# Substitutions in a nanobody against a plasmid stabilization system protein

The target was a small protein annotated as part of a plasmid stabilization system.

Target sequence: MKVFLSELAETKLLKLCEYLSENWNLKTRDKFITKLTEKIKQISIEPNSCQKSSEFDNLYKCVVTKQTSFFYRIKEEKKEIEIITIFDTRQHPEKLKKDID

Its binding site combined an N-terminal strand with two helical stretches, presenting hydrophobic side chains alongside charged ones.

Starting nanobody sequence: QVQLQESGGGLVQPGSSLRLSCAASGFTFSKYAMHWVRQAPGKGPEWVSSIHKTGALTNYATSVKGRFSISRDNPSKTLYLQMNSLRPEDSAVYYCAASNLFLRPWDIDAMEYRGQGTQVTVSS

This is the structural model for those sequences.
């Protein structure tokens, strides 16, 4: 299935990569990008392989690191996957709802 | 009509430099991440480098880090690859490609657009 990022998810990816580069190093940023790429490849082949959300219809959560997950929806009619947002897994669900809405 | 046209390839000696260009038309260049992918005879495609749609982030294959530099000029809709300290193993057809993801492509056929390629040959 084809995978793409929403505008929100793209913005959060850019900010996270900048944060990792500035506050850690390029090696740490590149490791994160590698892990993210592996997870995106996984869902492109097995769209249901991450945990399904109990709170939101047709929403999946994929853990990338201890502190970072992404959320996606499967658009089965188009055979597409949209990554809706990337955020800290410790955040309150209300913040996620704002990203989804 | 979408077009990606690579240029700047050629036959050079080891240690030489080349600069590849990729001219884009028929789509909103500034909305896409851009990639260089190379393919040697009898081998599968190999990712070389990627650049974010704004130019703010770049990434390189381990085999080319420190020797190659990717850049883009959004006003002129042009992607570049500066290749320094060329080696015989860098010999390949080099393709530019566009996608909606900055991430390293795992499948060249998953790209939105791909060029026809330019030949680079490094030989003594």
């Amino acid at each position: 299935m084809k995978v793409f990022l929403s505008e929100l998810a793209e913005t959060k990816l850019l900010k996270l990569c900048e944060y990792l580069s500035e506050n850690w190093n390029l090696k740490t940023r590149d490791k994160f990008i590698t892990k993210l790429t592996e997870k995106i490849k996984q869902i492109s082949i097995e769209p249901n392989s991450c945990q399904k959300s109990s709170e939101f219809d047709n929403l999946y959560k994929c853990v990338v690191t201890k502190q970072t997950s992404f959320f996606y929806r499967i658009k089965e009619e188009k055979k597409e996957i949209e990554i809706i947002t990337i955020f800290d897994t410790r955040q309150h669900p209300e913040k996620l709802k704002k990203d989804i809405d | 009509q979408v077009q990606l046209q690579e240029s700047g390839g050629g036959l050079v000696q080891p240690g030489s430099s080349l600069r590849l260009s990729c001219a884009a038309s028929g789509f909103t260049f500034s909305k896409y991440a851009m990639h260089w992918v190379r393919q040697a005879p009898g081998k599968g495609p190999e990712w070389v480098s990627s650049i974010h749609k704004t130019g703010a982030l770049t990434n390189y294959a381990t085999s080319v880090k420190g020797r190659f530099s990717i850049s883009r000029d959004n006003p002129s809709k042009t992607l570049y690859l500066q290749m320094n300290s060329l080696r015989p193993e860098d010999s390949a057809v080099y393709y530019c490609a566009a996608s909606n993801l900055f991430l390293r492509p795992w499948d060249i056929d998953a790209m939105e657009y791909r060029g026809q390629g330019t030949q680079v040959t490094v030989s003594s």

Numbering runs sequentially along each chain, without an antibody numbering scheme. Nothing was measured experimentally; all structures and binding effects are computational predictions.

At the start, the nanobody's CDR2 loop lay against target Glu10, Leu14, Cys17 and Arg29, while its CDR3 loop reached from the strand to the helix bearing target Ile33 through Lys41. Each round modified the best design so far.

## Round 1: N100E

Binder Asn100, in CDR3, only grazed target Lys2, Val3 and Phe4. Computed against the starting design, N100E was negative for binding and was dropped. The variant could not be placed reliably on the target, so there was no evidence that glutamate paired with the nearby lysine.

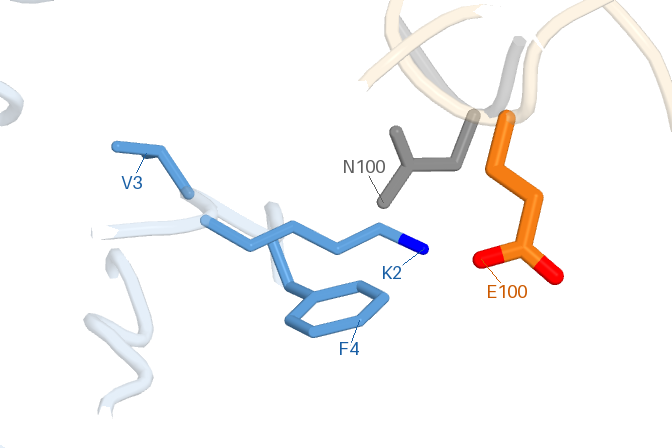
N100E beside target Lys2, Val3 and Phe4, with the old side chain gray, the new one orange and target residues blue. Only one of the repeated predictions is pictured each time, with dashes for its possible hydrogen bonds; only those that persist from model to model count as bonds in the text.

## Round 2: L101K

Binder Leu101, in CDR3, rested against target Leu5. Should L101K be made, the prediction ran, recognition of the target would deteriorate sharply. No dependable binding geometry emerged, probably because a charged amine is costly to bury against a hydrophobic side chain. Leucine stayed.

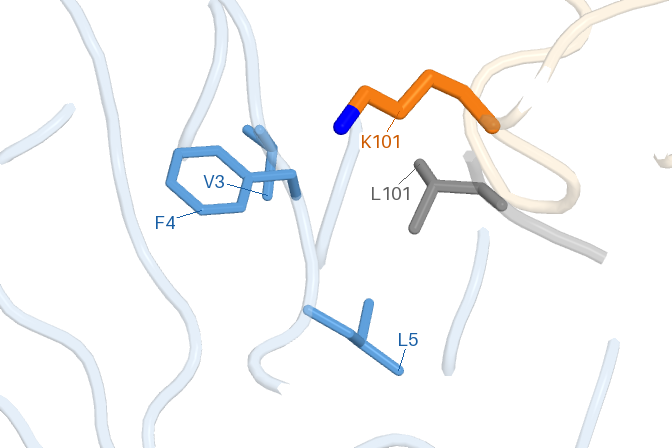
L101K beside target Val3, Phe4 and Leu5.

## Round 3: F102P

The ring of binder Phe102, in CDR3, lay against target Ile33. The predicted effect of F102P on binding was a reduction, and it was discarded. The new contacts were uncertain, but proline offers less surface and restricts the backbone, and either could have mattered.

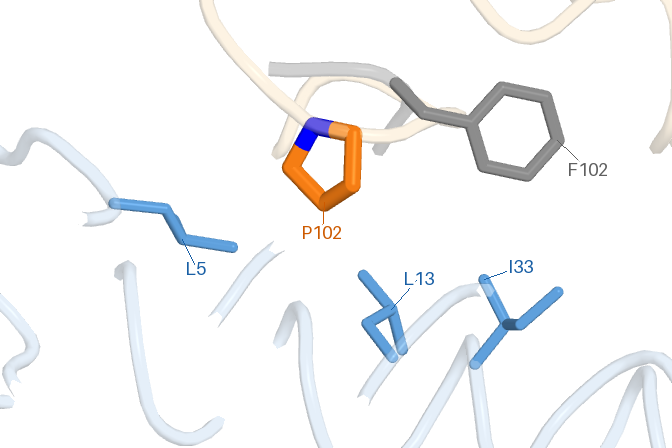
F102P with target Leu5, Leu13 and Ile33.

## Round 4: N100P and L103I

In CDR3, Asn100 skimmed the target strand, while Leu103 nestled against target Leu36 and Ile40. When N100P and L103I were introduced, the modelled complex was weaker, and neither was kept. Its arrangement was unresolved. Proline may have strained the loop, or beta-branched isoleucine may have fitted the helix poorly; the two effects could not be separated.

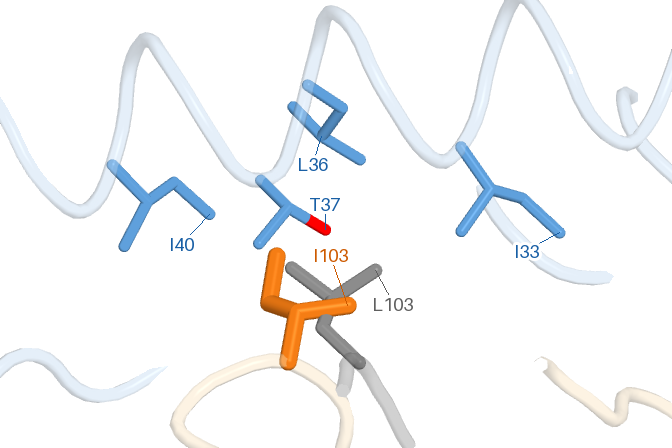
L103I with target Ile33, Leu36, Thr37 and Ile40.

## Round 5: W106K

Binder Trp106, in CDR3, covered target Thr37, Ile40 and Lys41. The W106K variant was predicted to be far less able to bind, so tryptophan remained. The variant had no clear orientation on the target. Losing a broad ring and bringing positive charge near target Lys41 were both plausible causes.

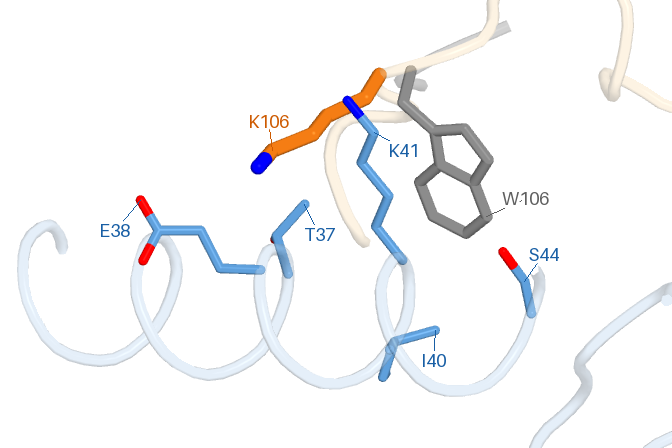
W106K laid onto the earlier design's pose, with target Thr37, Glu38, Ile40, Lys41 and Ser44.

## Round 6: N100S

N100S put a smaller polar residue where binder Asn100 brushed target Lys2 through Phe4. Our model estimated that it diminished binding, and it was set aside. No trustworthy complex resulted, and asparagine's faint contacts did not explain the loss.

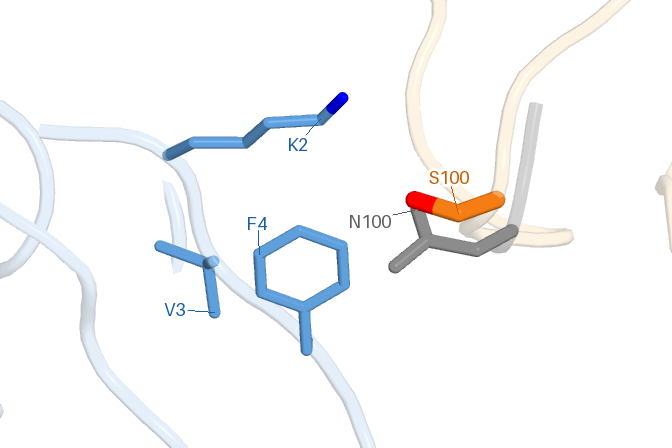
N100S beside target Lys2, Val3 and Phe4.

## Round 7: F102M

F102M exchanged the binder's aromatic ring on target Ile33 for a flexible hydrophobic chain. Compared with the best design so far, it was computed to be negative for binding and was rejected. Its placement was uncertain. Together with the proline result, this suggested that the ring's size or shape mattered beyond simply being nonpolar.

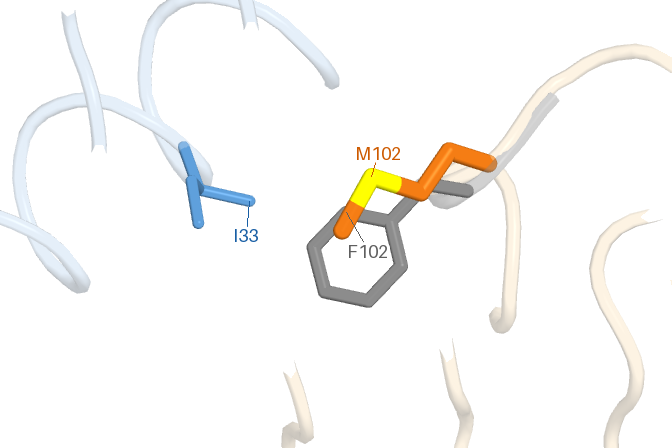
F102M laid onto the earlier design's pose, beside target Ile33.

## Round 8: L57V

Binder Leu57, in CDR2, sat against target Leu14 and Cys17. With L57V, recognition of the target was expected to deteriorate, so leucine was retained. The new contacts could not be assigned, but valine, one carbon shorter, may have failed to reach the helix.

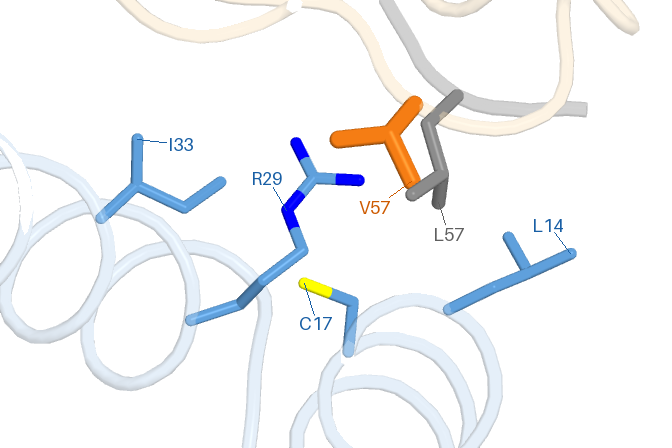
L57V with target Leu14, Cys17, Arg29 and Ile33.

## Round 9: R104E

R104E reversed the charge of binder Arg104, a CDR3 residue in marginal contact with target Thr37. Its predicted effect on binding was roughly neutral, and it was not adopted. Glutamate also just grazed Thr37, while binder His52 gained packing against target Glu10. Charge at position 104 apparently mattered little in this design.

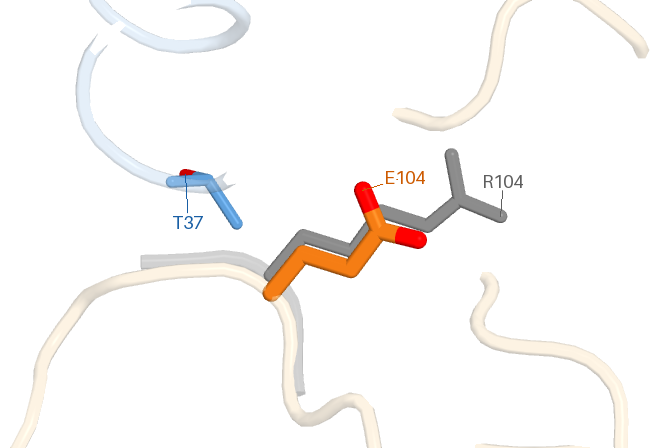
R104E beside target Thr37.

## Round 10: K53S

Binder Lys53, in CDR2, made only slight contact with target Glu7 and Glu10. When K53S was introduced, the predicted complex was much weaker, and lysine stayed. The variant found no convincing fit. Because opposite charges attract without close packing, the lysine may have contributed more than its contacts suggested.

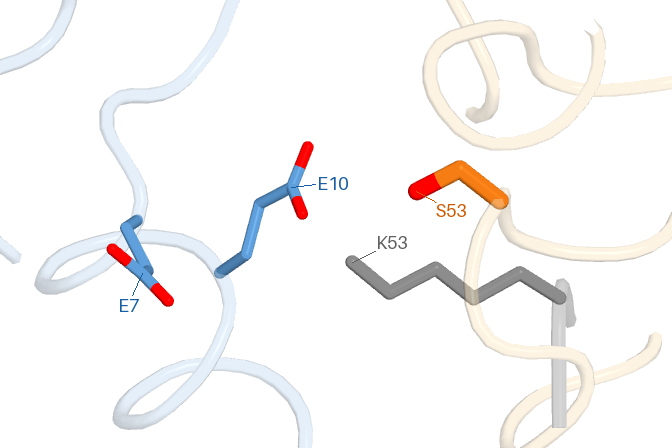
K53S with target Glu7 and Glu10.

## Round 11: N100L

N100L placed a hydrophobic side chain where binder Asn100 skimmed the target strand. The variant was predicted to be about as able to bind as before and was not carried forward. Leucine lightly touched target Glu10 instead, seemingly trading one marginal interaction for another.

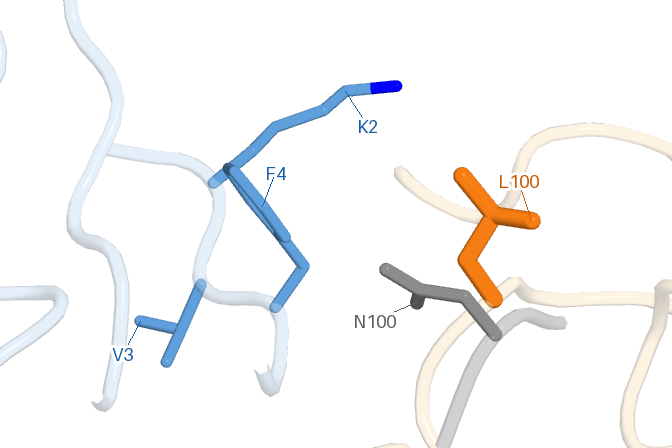
N100L beside target Lys2, Val3 and Phe4.

## Round 12: P105N

Binder Pro105, in CDR3, had no consistent contact with the target. Our model estimated that P105N greatly boosted binding, and this variant became the best design so far.

Asn105 merely brushed target Thr37, too little to explain the gain, but its neighbours sat differently in the new design. Binder Asn100 packed against target Phe4, binder Leu101 against target Val3, and binder Trp106 against target Lys41 and Ser44. Binder Arg104 formed a hydrogen bond to the backbone of target Val3. Releasing proline's backbone constraint may have let the loop settle into a better fit.

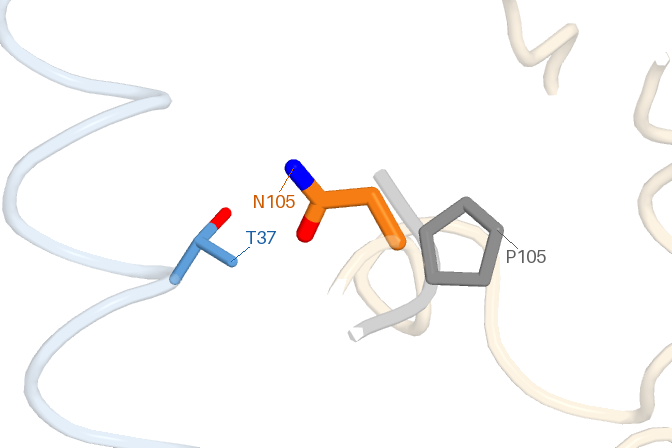
P105N beside target Thr37.

## Round 13: N59Y and E112I

Binder Asn59, in CDR2, grazed target Ile33, and binder Glu112, in CDR3, formed a salt bridge with target Lys2. Computed against the P105N design, N59Y with E112I was strongly negative for binding, and both were dropped. No reliable structure emerged. Isoleucine cannot form the salt bridge, and tyrosine may have crowded the helix, but neither was tested alone.

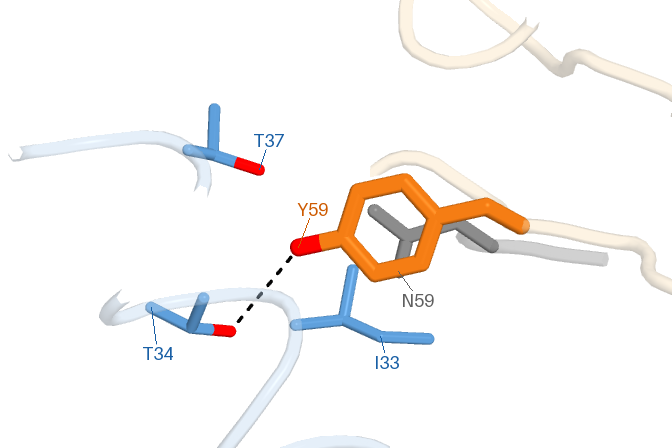
N59Y with target Ile33, Thr34 and Thr37.

## Round 14: N59L and L101D

Binder Asn59 lay just within reach of target Ile33, while binder Leu101 now rested on target Val3. Should N59L and L101D be made, recognition was predicted to deteriorate severely, so neither was kept. The geometry was unresolved. As in round 2, charge at the hydrophobic position 101 was a likely cause, although N59L may have contributed.

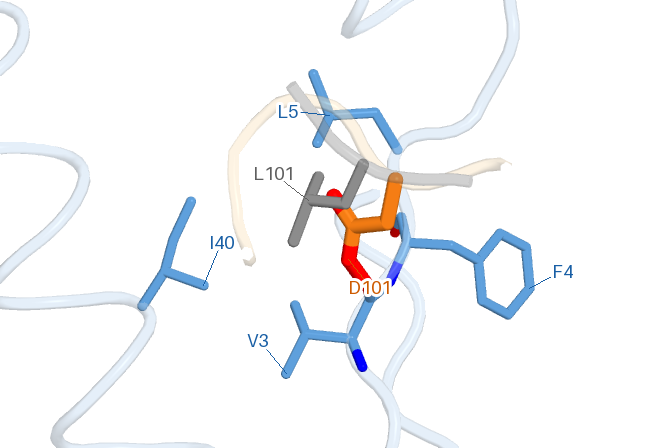
L101D with target Val3, Phe4, Leu5 and Ile40.

## Round 15: N100L

N100L was now made in the P105N design, where binder Asn100 lay against target Phe4. Its predicted effect on binding was a large reduction, and it was rejected. The variant could not be positioned with confidence. The same substitution had been neutral in round 11, so perhaps the resettled loop no longer had room for leucine. A substitution's effect can depend on the sequence around it.

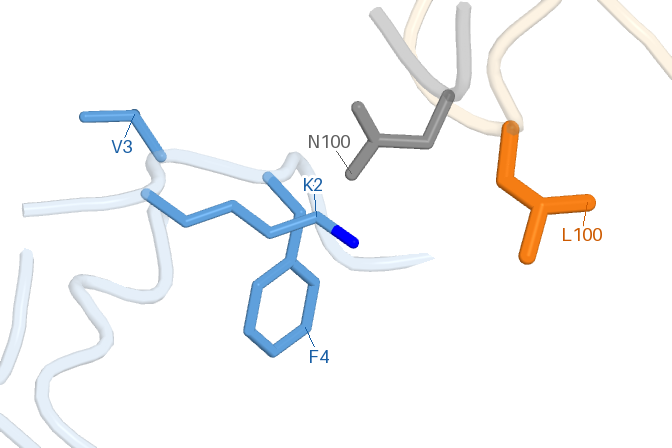
N100L with target Lys2, Val3 and Phe4.

## Round 16: D107N and D109E

Neither Asp107 nor Asp109, both in the binder's CDR3, made lasting contact with the target. The variant carrying D107N and D109E was predicted to be far less able to bind, and both aspartates stayed. Its binding mode was unclear, and target contacts did not explain the loss. One or both aspartates may have supported the loop's shape.

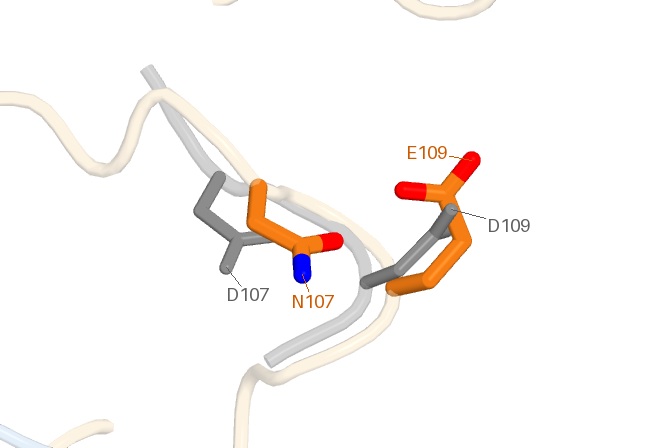
D107N and D109E laid onto the earlier design's pose, with no target residue close enough to be drawn.

## Round 17: N105H and W106Y

Binder Asn105 brushed target Thr37, and binder Trp106 leaned on target Lys41 and Ser44. Our model estimated that N105H with W106Y greatly diminished binding, and the pair was discarded. His105 packed against target Thr37, while Tyr106 met Thr37 and Lys41 but lost Ser44. The smaller ring may have replaced tryptophan poorly, or histidine may have disturbed the loop.

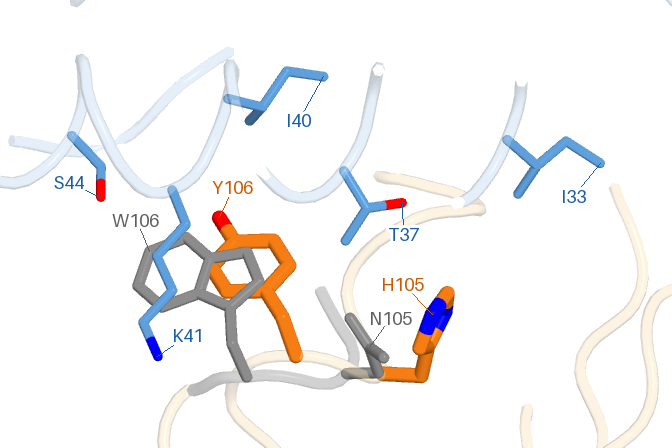
W106Y and N105H with target Ile33, Thr37, Ile40, Lys41 and Ser44.

## Round 18: N100V and R104M

Binder Asn100 contacted target Phe4, and binder Arg104 hydrogen-bonded to the backbone of target Val3. When N100V and R104M were introduced, the predicted complex was tighter, and both were kept. Neither new residue touched the target consistently, so their contacts did not explain the gain. A change in the loop's preferred shape was possible, but neither substitution could be credited alone.

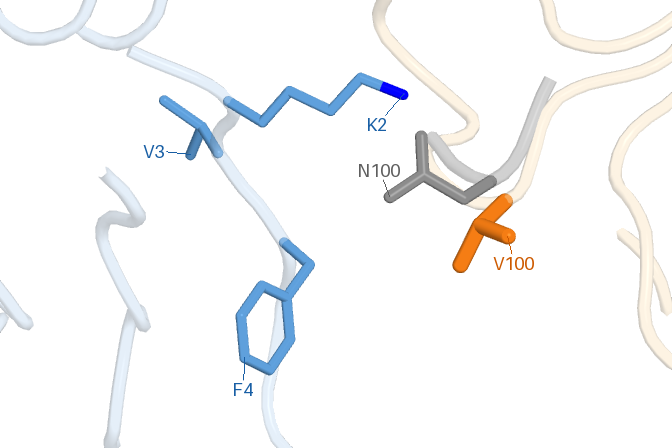
N100V beside target Lys2, Val3 and Phe4.

## The resulting design

The best design overall carried N100V, R104M and P105N. It was predicted to bind far better than the starting nanobody, with a confidently modelled interface.

Final sequence: QVQLQESGGGLVQPGSSLRLSCAASGFTFSKYAMHWVRQAPGKGPEWVSSIHKTGALTNYATSVKGRFSISRDNPSKTLYLQMNSLRPEDSAVYYCAASVLFLMNWDIDAMEYRGQGTQVTVSS

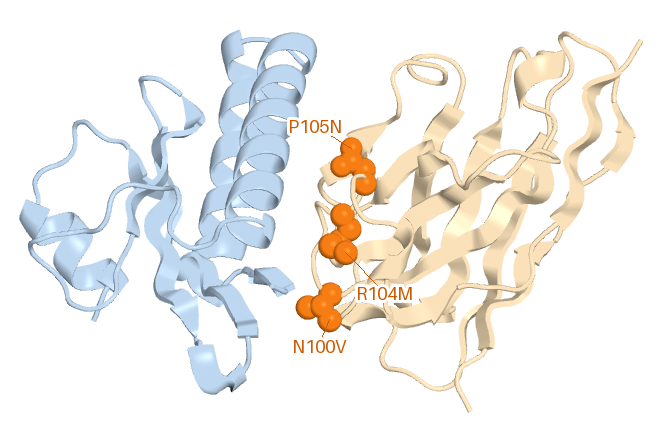
The whole final complex, with the target pale blue, the binder pale orange and side chains that differ from the start as orange spheres.

## What this target wants from a binder

The predictions favored hydrophobic packing at several points. In the final complex, binder Leu57 lay against target Leu13, Leu14, Cys17 and Arg29. Binder Leu101 met target Val3, binder Leu103 met target Leu36 and Ile40, and the large ring of binder Trp106 covered target Lys41 and Ser44. Binder Phe102 was preferred to both replacements in the starting design, though it was not among the final design's main contacts.

The favored interface also matched the target's charges, with salt bridges from binder Lys53, Lys65 and Glu112 to target Glu7, Asp30 and Lys2, respectively. Binder His52 hydrogen-bonded to target Glu10, and binder Thr58 made a backbone hydrogen bond with target Arg29.

The predicted gains came from CDR3 positions that ended up with little direct contact: asparagine in place of proline at 105, then valine at 100 together with methionine at 104. The predictions argued against charge at binder position 101, shortening Leu57, and replacing Lys53 or Trp106. Paired substitutions suggested similar caution with binder Leu103, Asp107, Asp109 and Glu112. Overall, the predictions favored preserving the main contacts while adjusting the loop that presents them.